# Side-chain swaps in a minibinder against the fission yeast OPI10 homolog

Target, the Protein OPI10 homolog of Schizosaccharomyces pombe: MFGAICAGRLVQTNLQQVADNQFVFQLDSAESLNHIVVFLLPNSPFPVGMGAKVYFQWPGKPFQFLGYLTNEKPSAIFRLKNTIQTLSENENCVGITAMLGISVEPLTNFTETPAVSTSASNVIAKPLPPVTSVAQKILTNLYNFLASFATSQLPPNSIGLGDLRPNDTFIPLRVFQDWHAKFLNKLSNNPNFLDSEDQI

Starting minibinder, 91 residues: GLSAAEEAAEKLLKLLEAALEAGELGEEALEEFERYLVEYFDAMVEAMDELEEGEDEEDEEEAEEYEKSAEYFVYRFGSRFVYYREKLRNQ

Co-folded model of the target and the binder:
């Protein structure tokens, strides 16, 4: 139904349904939290006319509204320190457990204005920032599965990509061509190679 | 058009999804994928935080771009990771 990732942590596994339309993630050590992404899982659309309100609760405090999820916007990133009231110094203890609440409700109830959870400039899309290092790590760990695809440098004879940012990652076309050839060979020789421990 | 890095990431995602759907990807591989998913997200968050400390108008715009990219990355890869992790546990 829903997933969540908190920066600095593994992907949350503790979604609990507490009512027909209400779900929570219990978040331990919540004093260290700031960036949280909440998202809808694939193949779990809201019913027509429905969406979700996302809330955060410090222990003993009221739930604070963070924002909405809809079928048209199935994910959201929140910065708690910019979005909700923080705990006072007297309340900010180590080991605080907080709740991330999700309430599925009719869209007609979506009249709340969240605190600024994202900047007003939502239309400017991405360059993918340091994709180089992440892509290299992913490709390296899939090496038993694929050939190495990533490099931290521009390929020889690189095309002049004027929109590239300084930290963008590149994967030479040669790497994909090699992988593609191996993949097609593997698939041709063993149509079930994805069903076993075989790797490309 | 997409950058070469984005095209590579999409092709990689499709291969991971095919392996997961075929039941070939085990818990160790899911844990490795999770680690890189989280490392990438954490790196983008660190970049956003550094840019926001600068208080330059250009840095704030770049931080917003990182924020949107981080959300998109997590939704694209993280949502499928959670979905296939649940499928693996239920099989």
């Amino acid at each position: 139904m829903f997933g969540a990732i908190c920066a600095g942590r593994l992907v949350q596994t503790n979604l609990q349904q507490v009512a027909d339309n209400q779900f929570v993630f219990q978040l331990d050590s919540a004093e260290s939290l700031n960036h949280i992404v909440v998202f809808l899982l694939p193949n779990s659309p809201f019913p027509v006319g429905m969406g979700a309100k996302v809330y955060f609760q410090w222990p003993g405090k009221p739930f604070q509204f963070l924002g909405y999820l809809t079928n048209e916007k199935p994910s959201a990133i929140f910065r708690l320190k910019n979005t909700i009231q923080t705990l006072s110094e007297n309340e900010n203890c180590v080991g605080i457990t907080a709740m991330l609440g999700i309430s599925v409700e009719p869209l007609t109830n979506f009249t709340e204005t969240p605190a600024v959870s994202t900047s007003a400039s939502n239309v400017i899309a991405k360059p993918l920032p340091p994709v180089t290092s992440v892509a290299q790590k992913i490709l390296t760990n899939l090496y038993n599965f694929l050939a190495s695809f990533a490099t931290s440098q521009l390929p020889p004879n690189s095309i002049g990509l004027g929109d590239l940012r300084p930290n963008d990652t590149f994967i030479p076309l040669r790497v994909f061509q090699d992988w593609h050839a191996k993949f097609l060979n593997k698939l041709s020789n063993n149509p079930n190679f994805l069903d076993s421990e075989d790797q490309i | 058009g997409l950058s070469a890095a984005e095209e590579a990431a999409e092709k990689l995602l499709k291969l991971l999804e095919a392996a997961l759907e075929a039941g070939e990807l085990g818990e160790e591989a899911l844990e490795e994928f999770e680690r890189y998913l989280v490392e990438y997200f954490d790196a983008m968050v660190e970049a956003m935080d550094e840019l926001e400390e600068g208080e330059d108008e250009e840095d704030e715009e770049e931080a917003e771009e990182y924020e949107k990219s981080a959300e998109y990355f997590v939704y694209r890869f993280g949502s499928r990771f959670v979905y296939y992790r649940e499928k693996l546990r239920n099989q």

Binder helices 2 and 3 lie across strands and loops of the target, around Ile5 to Thr13, His35 to Pro42 and Lys73 to Arg79. Helix 1 touches target Leu142 and Leu146. Every structure and outcome here is computed, not measured. Each trial modifies the template, meaning the best design so far, and is compared with it.

## Helix 3 and the helix 1 flank

Trial 1 pairs Ala5Thr with Glu71Trp. Binder Ala5 has no stable contact, while Glu71 forms a salt bridge with target Lys73, hydrogen-bonds to Ser75 and lies along Ser75 to Ile77. Predicted affinity is lower. Thr5 stays free, and Trp71 covers the same stretch and reaches target His180 and Leu184. The lost salt bridge may outweigh the added surface, although neither swap is tested alone.

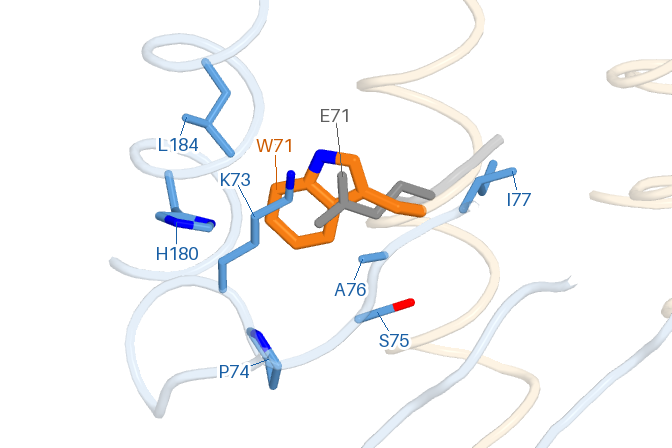
Glu71Trp near target Lys73, Ser75 and Ile77, with the old side chain gray and overlaid on the new pose, the new one orange and target residues blue. Throughout, dashed lines are the polar contacts of just the one model drawn; the text goes by what most predictions agree on, which may be fewer bonds.

Trial 2 makes Ala22Asn and Glu64Thr, at positions without a lasting target contact. Predicted affinity is about the same. Asn22 meets target Ser158 in a shifted pose, while Thr64 remains free. Such a peripheral contact apparently adds little.

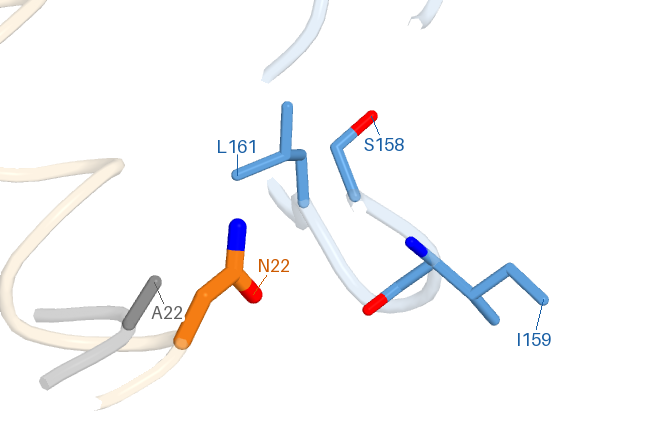
Ala22Asn, overlaid on the new pose, near target Ser158, Ile159 and Leu161.

Trial 3 combines Glu67Arg and Arg85Leu on helix 3. Glu67 rests on target Ile77 and pairs with Arg79; binder Arg85 touches target Thr13 and hydrogen-bonds to the Gln12 backbone. The pair leaves predicted affinity essentially unchanged. Arg67 bonds to the target Ile77 backbone and touches Ser119, and Leu85 keeps only Thr13. New contacts may offset the lost salt bridge and hydrogen bond.

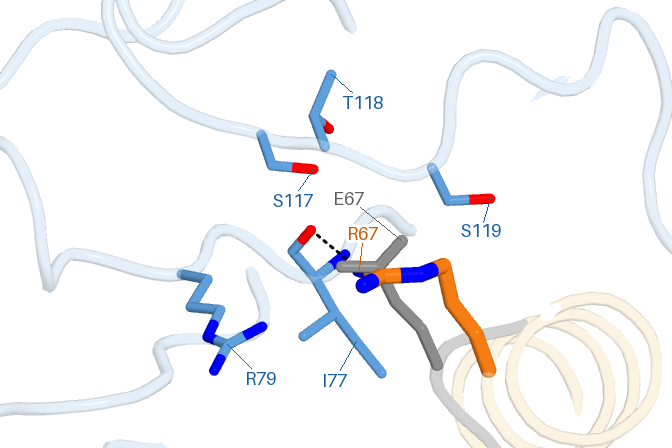
Glu67Arg beside target Ile77, Arg79 and Ser119.

Trial 4 introduces Ser69Val and Glu71Ile. Ser69 has no regular partner, whereas Glu71 makes its polar links to target Lys73 and Ser75. The result is lower predicted affinity. In a different pose, Val69 touches target Ile138, and Ile71 meets Ser75, Ile77 and Ile200. Both designs with a hydrophobic residue at binder position 71 fare worse, suggesting that this polar patch suits a carboxylate, though each carries a second swap.

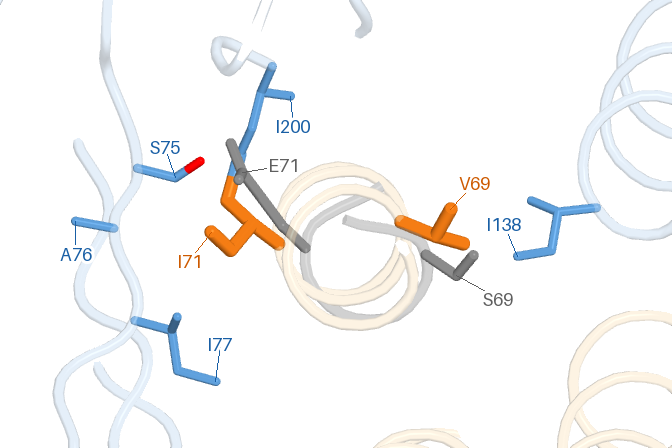
Glu71Ile and Ser69Val, overlaid on the new pose, with target Ser75, Ile77, Ile138 and Ile200.

Trial 5 tests Leu16Tyr, at a helix 1 position with no consistent contact. Predicted affinity holds level. Tyr16 finds target Phe176 as the pose shifts, but this contact away from the main site seems to bring no net benefit. The starting design remains the template.

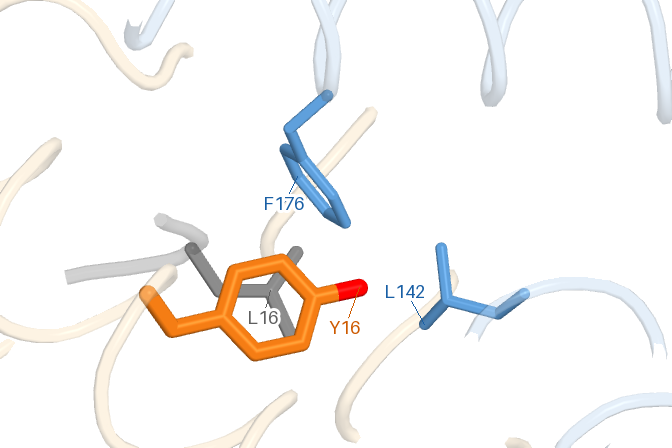
Leu16Tyr with target Leu142 and Phe176.

## Helix 2 and the edges of the site

Trial 6 joins Glu24Gly, at a loop position without stable contacts, to Asp42Asn, where the aspartate hydrogen-bonds to the backbone of target Gly8. Predicted affinity is higher, and both swaps enter the template. The binder adopts a different pose, yet Asn42 bonds to the same backbone and Gly24 stays free. These local contacts do not explain the gain, and neither swap can be credited alone.

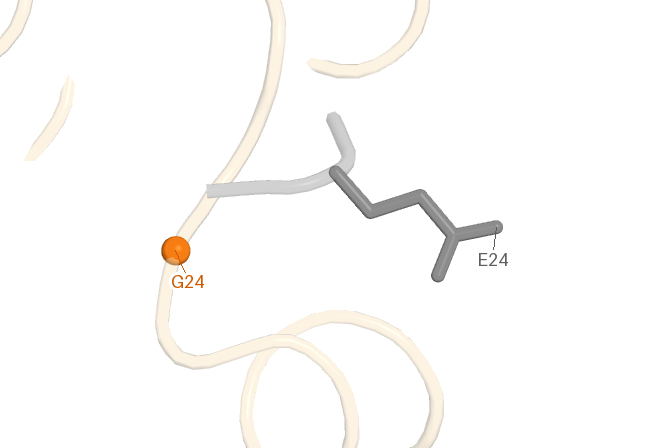
Glu24Gly, overlaid on the new pose, with no target residue near enough to draw.

Trial 7 places Glu6Ile and Leu13Tyr on helix 1, where neither old residue steadily engages the target. There is little change in predicted affinity. Ile6 touches target Phe193, and Tyr13 hydrogen-bonds to Leu139 and Thr140. Losses on helix 2 may cancel these gains: binder Asn42 releases target Gly8, and binder Asp49 releases target His35.

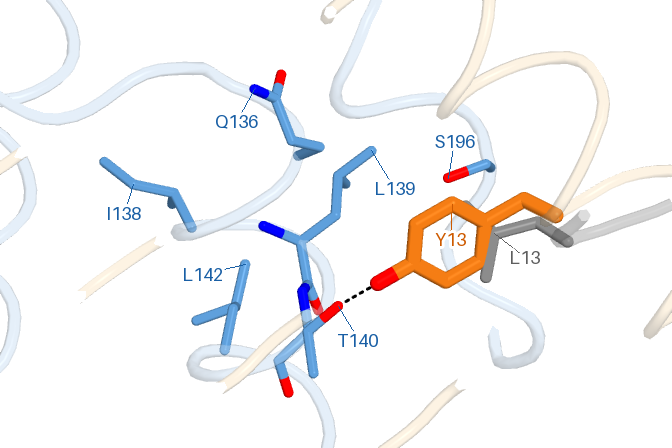
Leu13Tyr among target Leu139, Thr140 and Ser196.

Trial 8 is Val38Trp, replacing a helix 2 valine that sits against target Arg9 and Leu10. Predicted affinity stays about where it was. Trp38 lies against target Gly8 and Arg9 and bonds to the Gly8 backbone, while binder Glu67 loses its salt bridge to target Arg79. The large ring seems to trade one set of contacts for another.

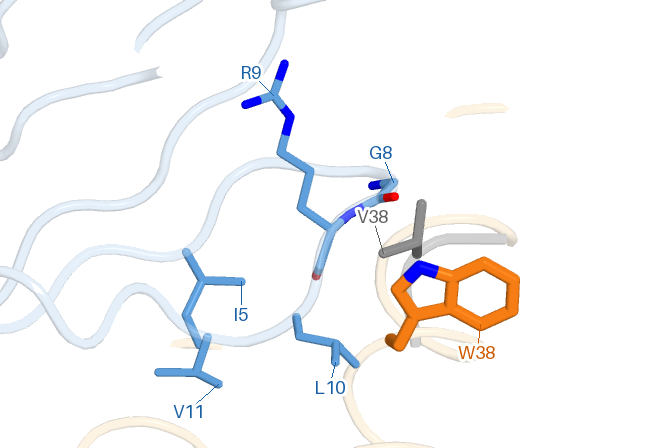
Val38Trp beside target Gly8, Arg9 and Leu10.

Trial 9 makes Tyr83Trp on helix 3, where the tyrosine has no persistent contact in the current template. Predicted affinity is comparable. Trp83 reaches target Pro42; aromatic rings often pack well against proline, but this contact may be too exposed to matter.

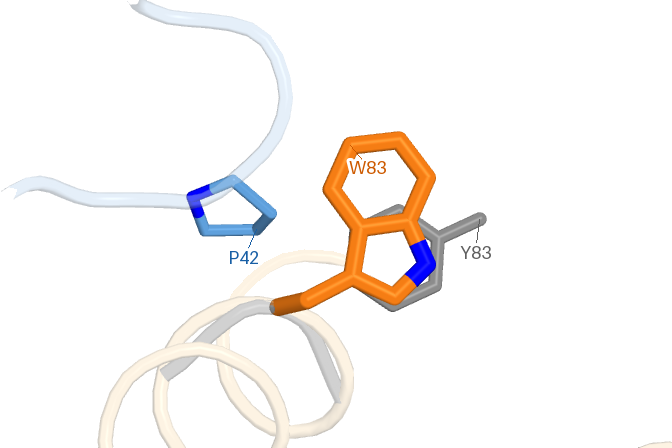
Tyr83Trp, overlaid on the new pose, next to target Pro42.

Trial 10 brings in Glu21Phe and Ser69Ile, replacing two residues that lack regular partners. Predicted affinity hardly moves. Phe21 meets target Pro155 and Phe170, and Ile69 nestles against Phe183, Leu184 and Leu187. As in trial 7, helix 2 gives up contacts with target Ile5, Gly8 and His35, which may offset the new hydrophobic packing.

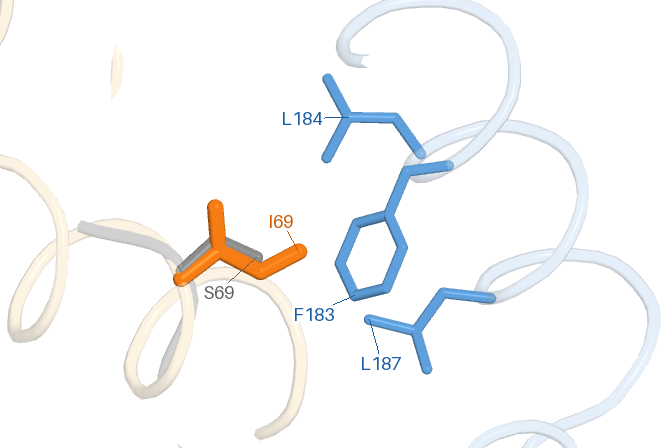
Ser69Ile, overlaid on the new pose, with target Phe183, Leu184 and Leu187.

## The strand surface and its surroundings

Trial 11 couples Phe41Ile with Met48His on helix 2. Phe41 spans target Ile5, Ala7, His35, Val37 and Ile77, while Met48 only grazes His35, Ile77 and Arg79. Predicted affinity is far lower. Ile41 retains just Ile5 and Val37. His48 hydrogen-bonds to target Arg79, which loses its salt bridge with binder Glu67. The smaller, branched isoleucine probably leaves this largely hydrophobic patch poorly covered, but the histidine may share the responsibility.

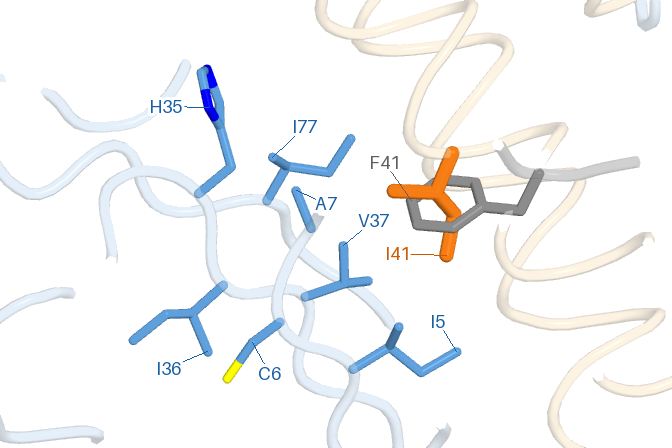
Phe41Ile over target Ile5, Ala7, His35, Val37 and Ile77.

Trial 12 makes Glu21Leu and Tyr75Leu. Glu21 has no stable contact, and Tyr75, on helix 3, lies against target Leu40, Pro74 and Ser75. Predicted affinity is roughly unchanged. Leu21 brushes target Leu161, while Leu75 keeps Pro74 and Ser75 but no longer reaches Leu40. An aliphatic side chain seems able to supply much of the packing here.

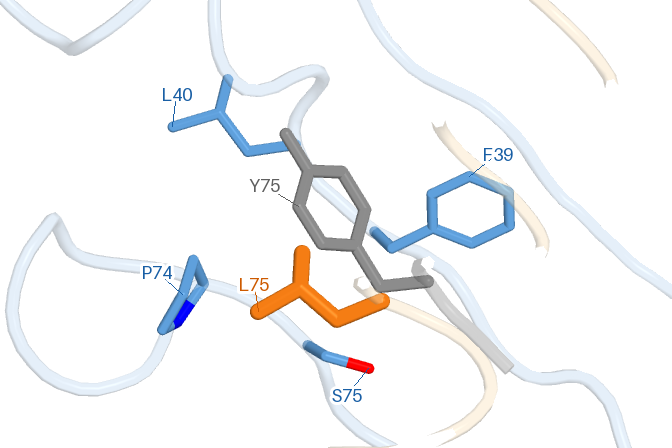
Tyr75Leu with target Phe39, Leu40, Pro74 and Ser75.

Trial 13 tests Tyr75Trp alone, replacing the same tyrosine against target Leu40, Pro74 and Ser75. Predicted affinity is slightly higher, and the swap joins the template. Trp75 contacts target Phe39, Pro74 and Ser75 and hydrogen-bonds to the Leu40 backbone. The indole offers both a broad face and an NH donor, which may explain its small edge over tyrosine; leucine offers neither.

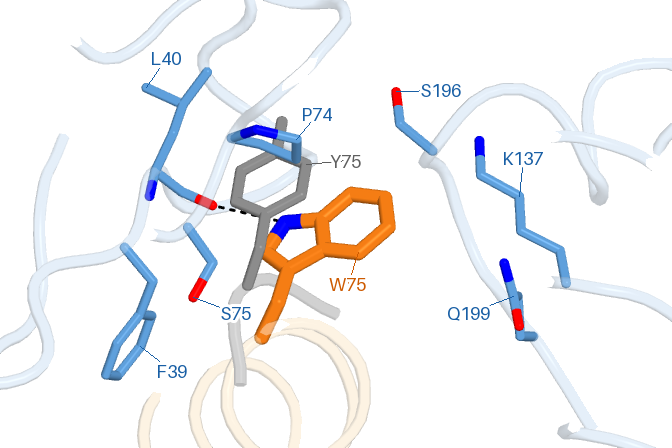
Tyr75Trp with target Phe39, Leu40, Pro74 and Ser75.

Trial 14 is Glu10Val, at a helix 1 position with no lasting partner. No clear change in predicted affinity follows. Val10 touches target Ala135, Phe193 and Leu194, while binder Glu67 slips off target Ile77. Extra packing on this flank again appears to count for little.

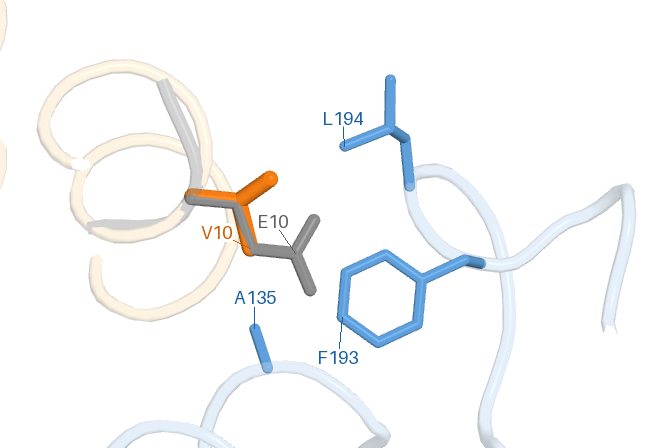
Glu10Val, overlaid on the new pose, near target Ala135, Phe193 and Leu194.

Trial 15 combines Glu55Gly and Val82Phe. Glu55 sits in a loop without steady contacts, and Val82, on helix 3, touches only target Leu41. Predicted affinity comes out slightly higher, so both swaps are carried forward. Gly55 remains free, while Phe82 keeps Leu41 and adds target Gly3, Val11, Thr13 and Phe39. The ring plausibly fills space that valine cannot reach, though a contribution from the loop swap cannot be excluded.

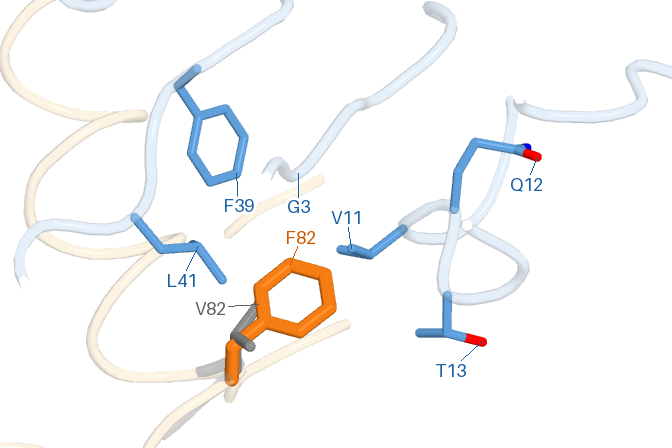
Val82Phe, overlaid on the new pose, among target Gly3, Val11, Thr13, Phe39 and Leu41.

Trial 16 makes Phe41Tyr, adding a hydroxyl to the ring that covers target Ile5, Ala7, His35, Val37 and Ile77. Predicted affinity is similar, and the template keeps phenylalanine. Tyr41 preserves that packing except at His35 and bonds to the target Val37 backbone. Taken with trial 11, this suggests that the aromatic ring matters and the hydroxyl brings no net gain.

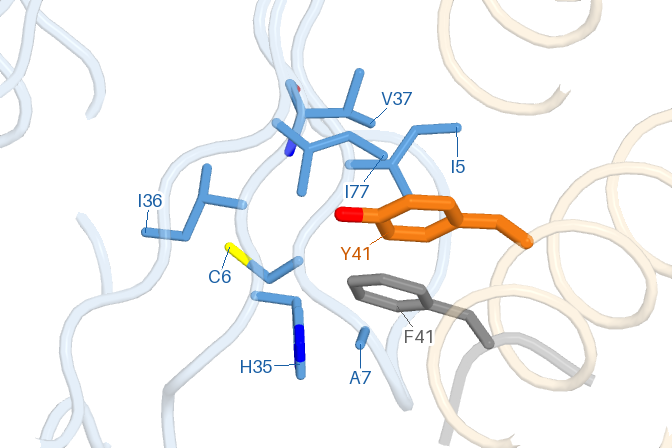
Phe41Tyr over target Ile5, Ala7, Val37 and Ile77.

## The whole interface

The best design comes from trial 15 and carries Glu24Gly, Asp42Asn, Glu55Gly, Tyr75Trp and Val82Phe. Its predicted affinity is far higher than that of the starting design, and its interface is modelled with confidence.

Final sequence: GLSAAEEAAEKLLKLLEAALEAGGLGEEALEEFERYLVEYFNAMVEAMDELEEGGDEEDEEEAEEYEKSAEYFVWRFGSRFFYYREKLRNQ

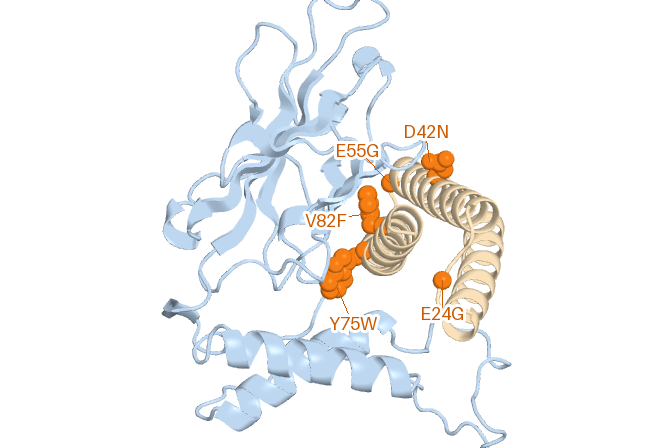
The final complex, with the target pale blue, the binder pale orange and side chains that differ from the start as orange spheres.

The predictions favor a binder that covers the target's strands with aromatic side chains from helices 2 and 3. Binder position 41 suits phenylalanine or tyrosine over target Ile5, Ala7, Val37 and Ile77. Tryptophan is mildly preferred at 75, where it bonds to the target Leu40 backbone, and phenylalanine probably helps at 82, among target Val11, Phe39 and Leu41. Binder Leu37, Val38, Val45, Val74 and Phe81 complete the hydrophobic face.

Around that face, the favored design has polar partners: binder Glu71 for target Lys73, Glu34 for the Val11 backbone, Asp49 for His35, and Glu52 and the more replaceable Glu67 for Arg79. Binder Asn42, bonded to target Gly8, is favored together with Gly24 in the binder's loop, though their separate effects are unknown.

The paired swaps argue against a hydrophobic residue at binder position 71, and most strongly against isoleucine at 41 combined with histidine at 48. New helix 1 contacts bring no predicted gain and sometimes coincide with losses at the main site, so the predictions favor keeping the aromatic center and its polar rim intact over extending the interface outward.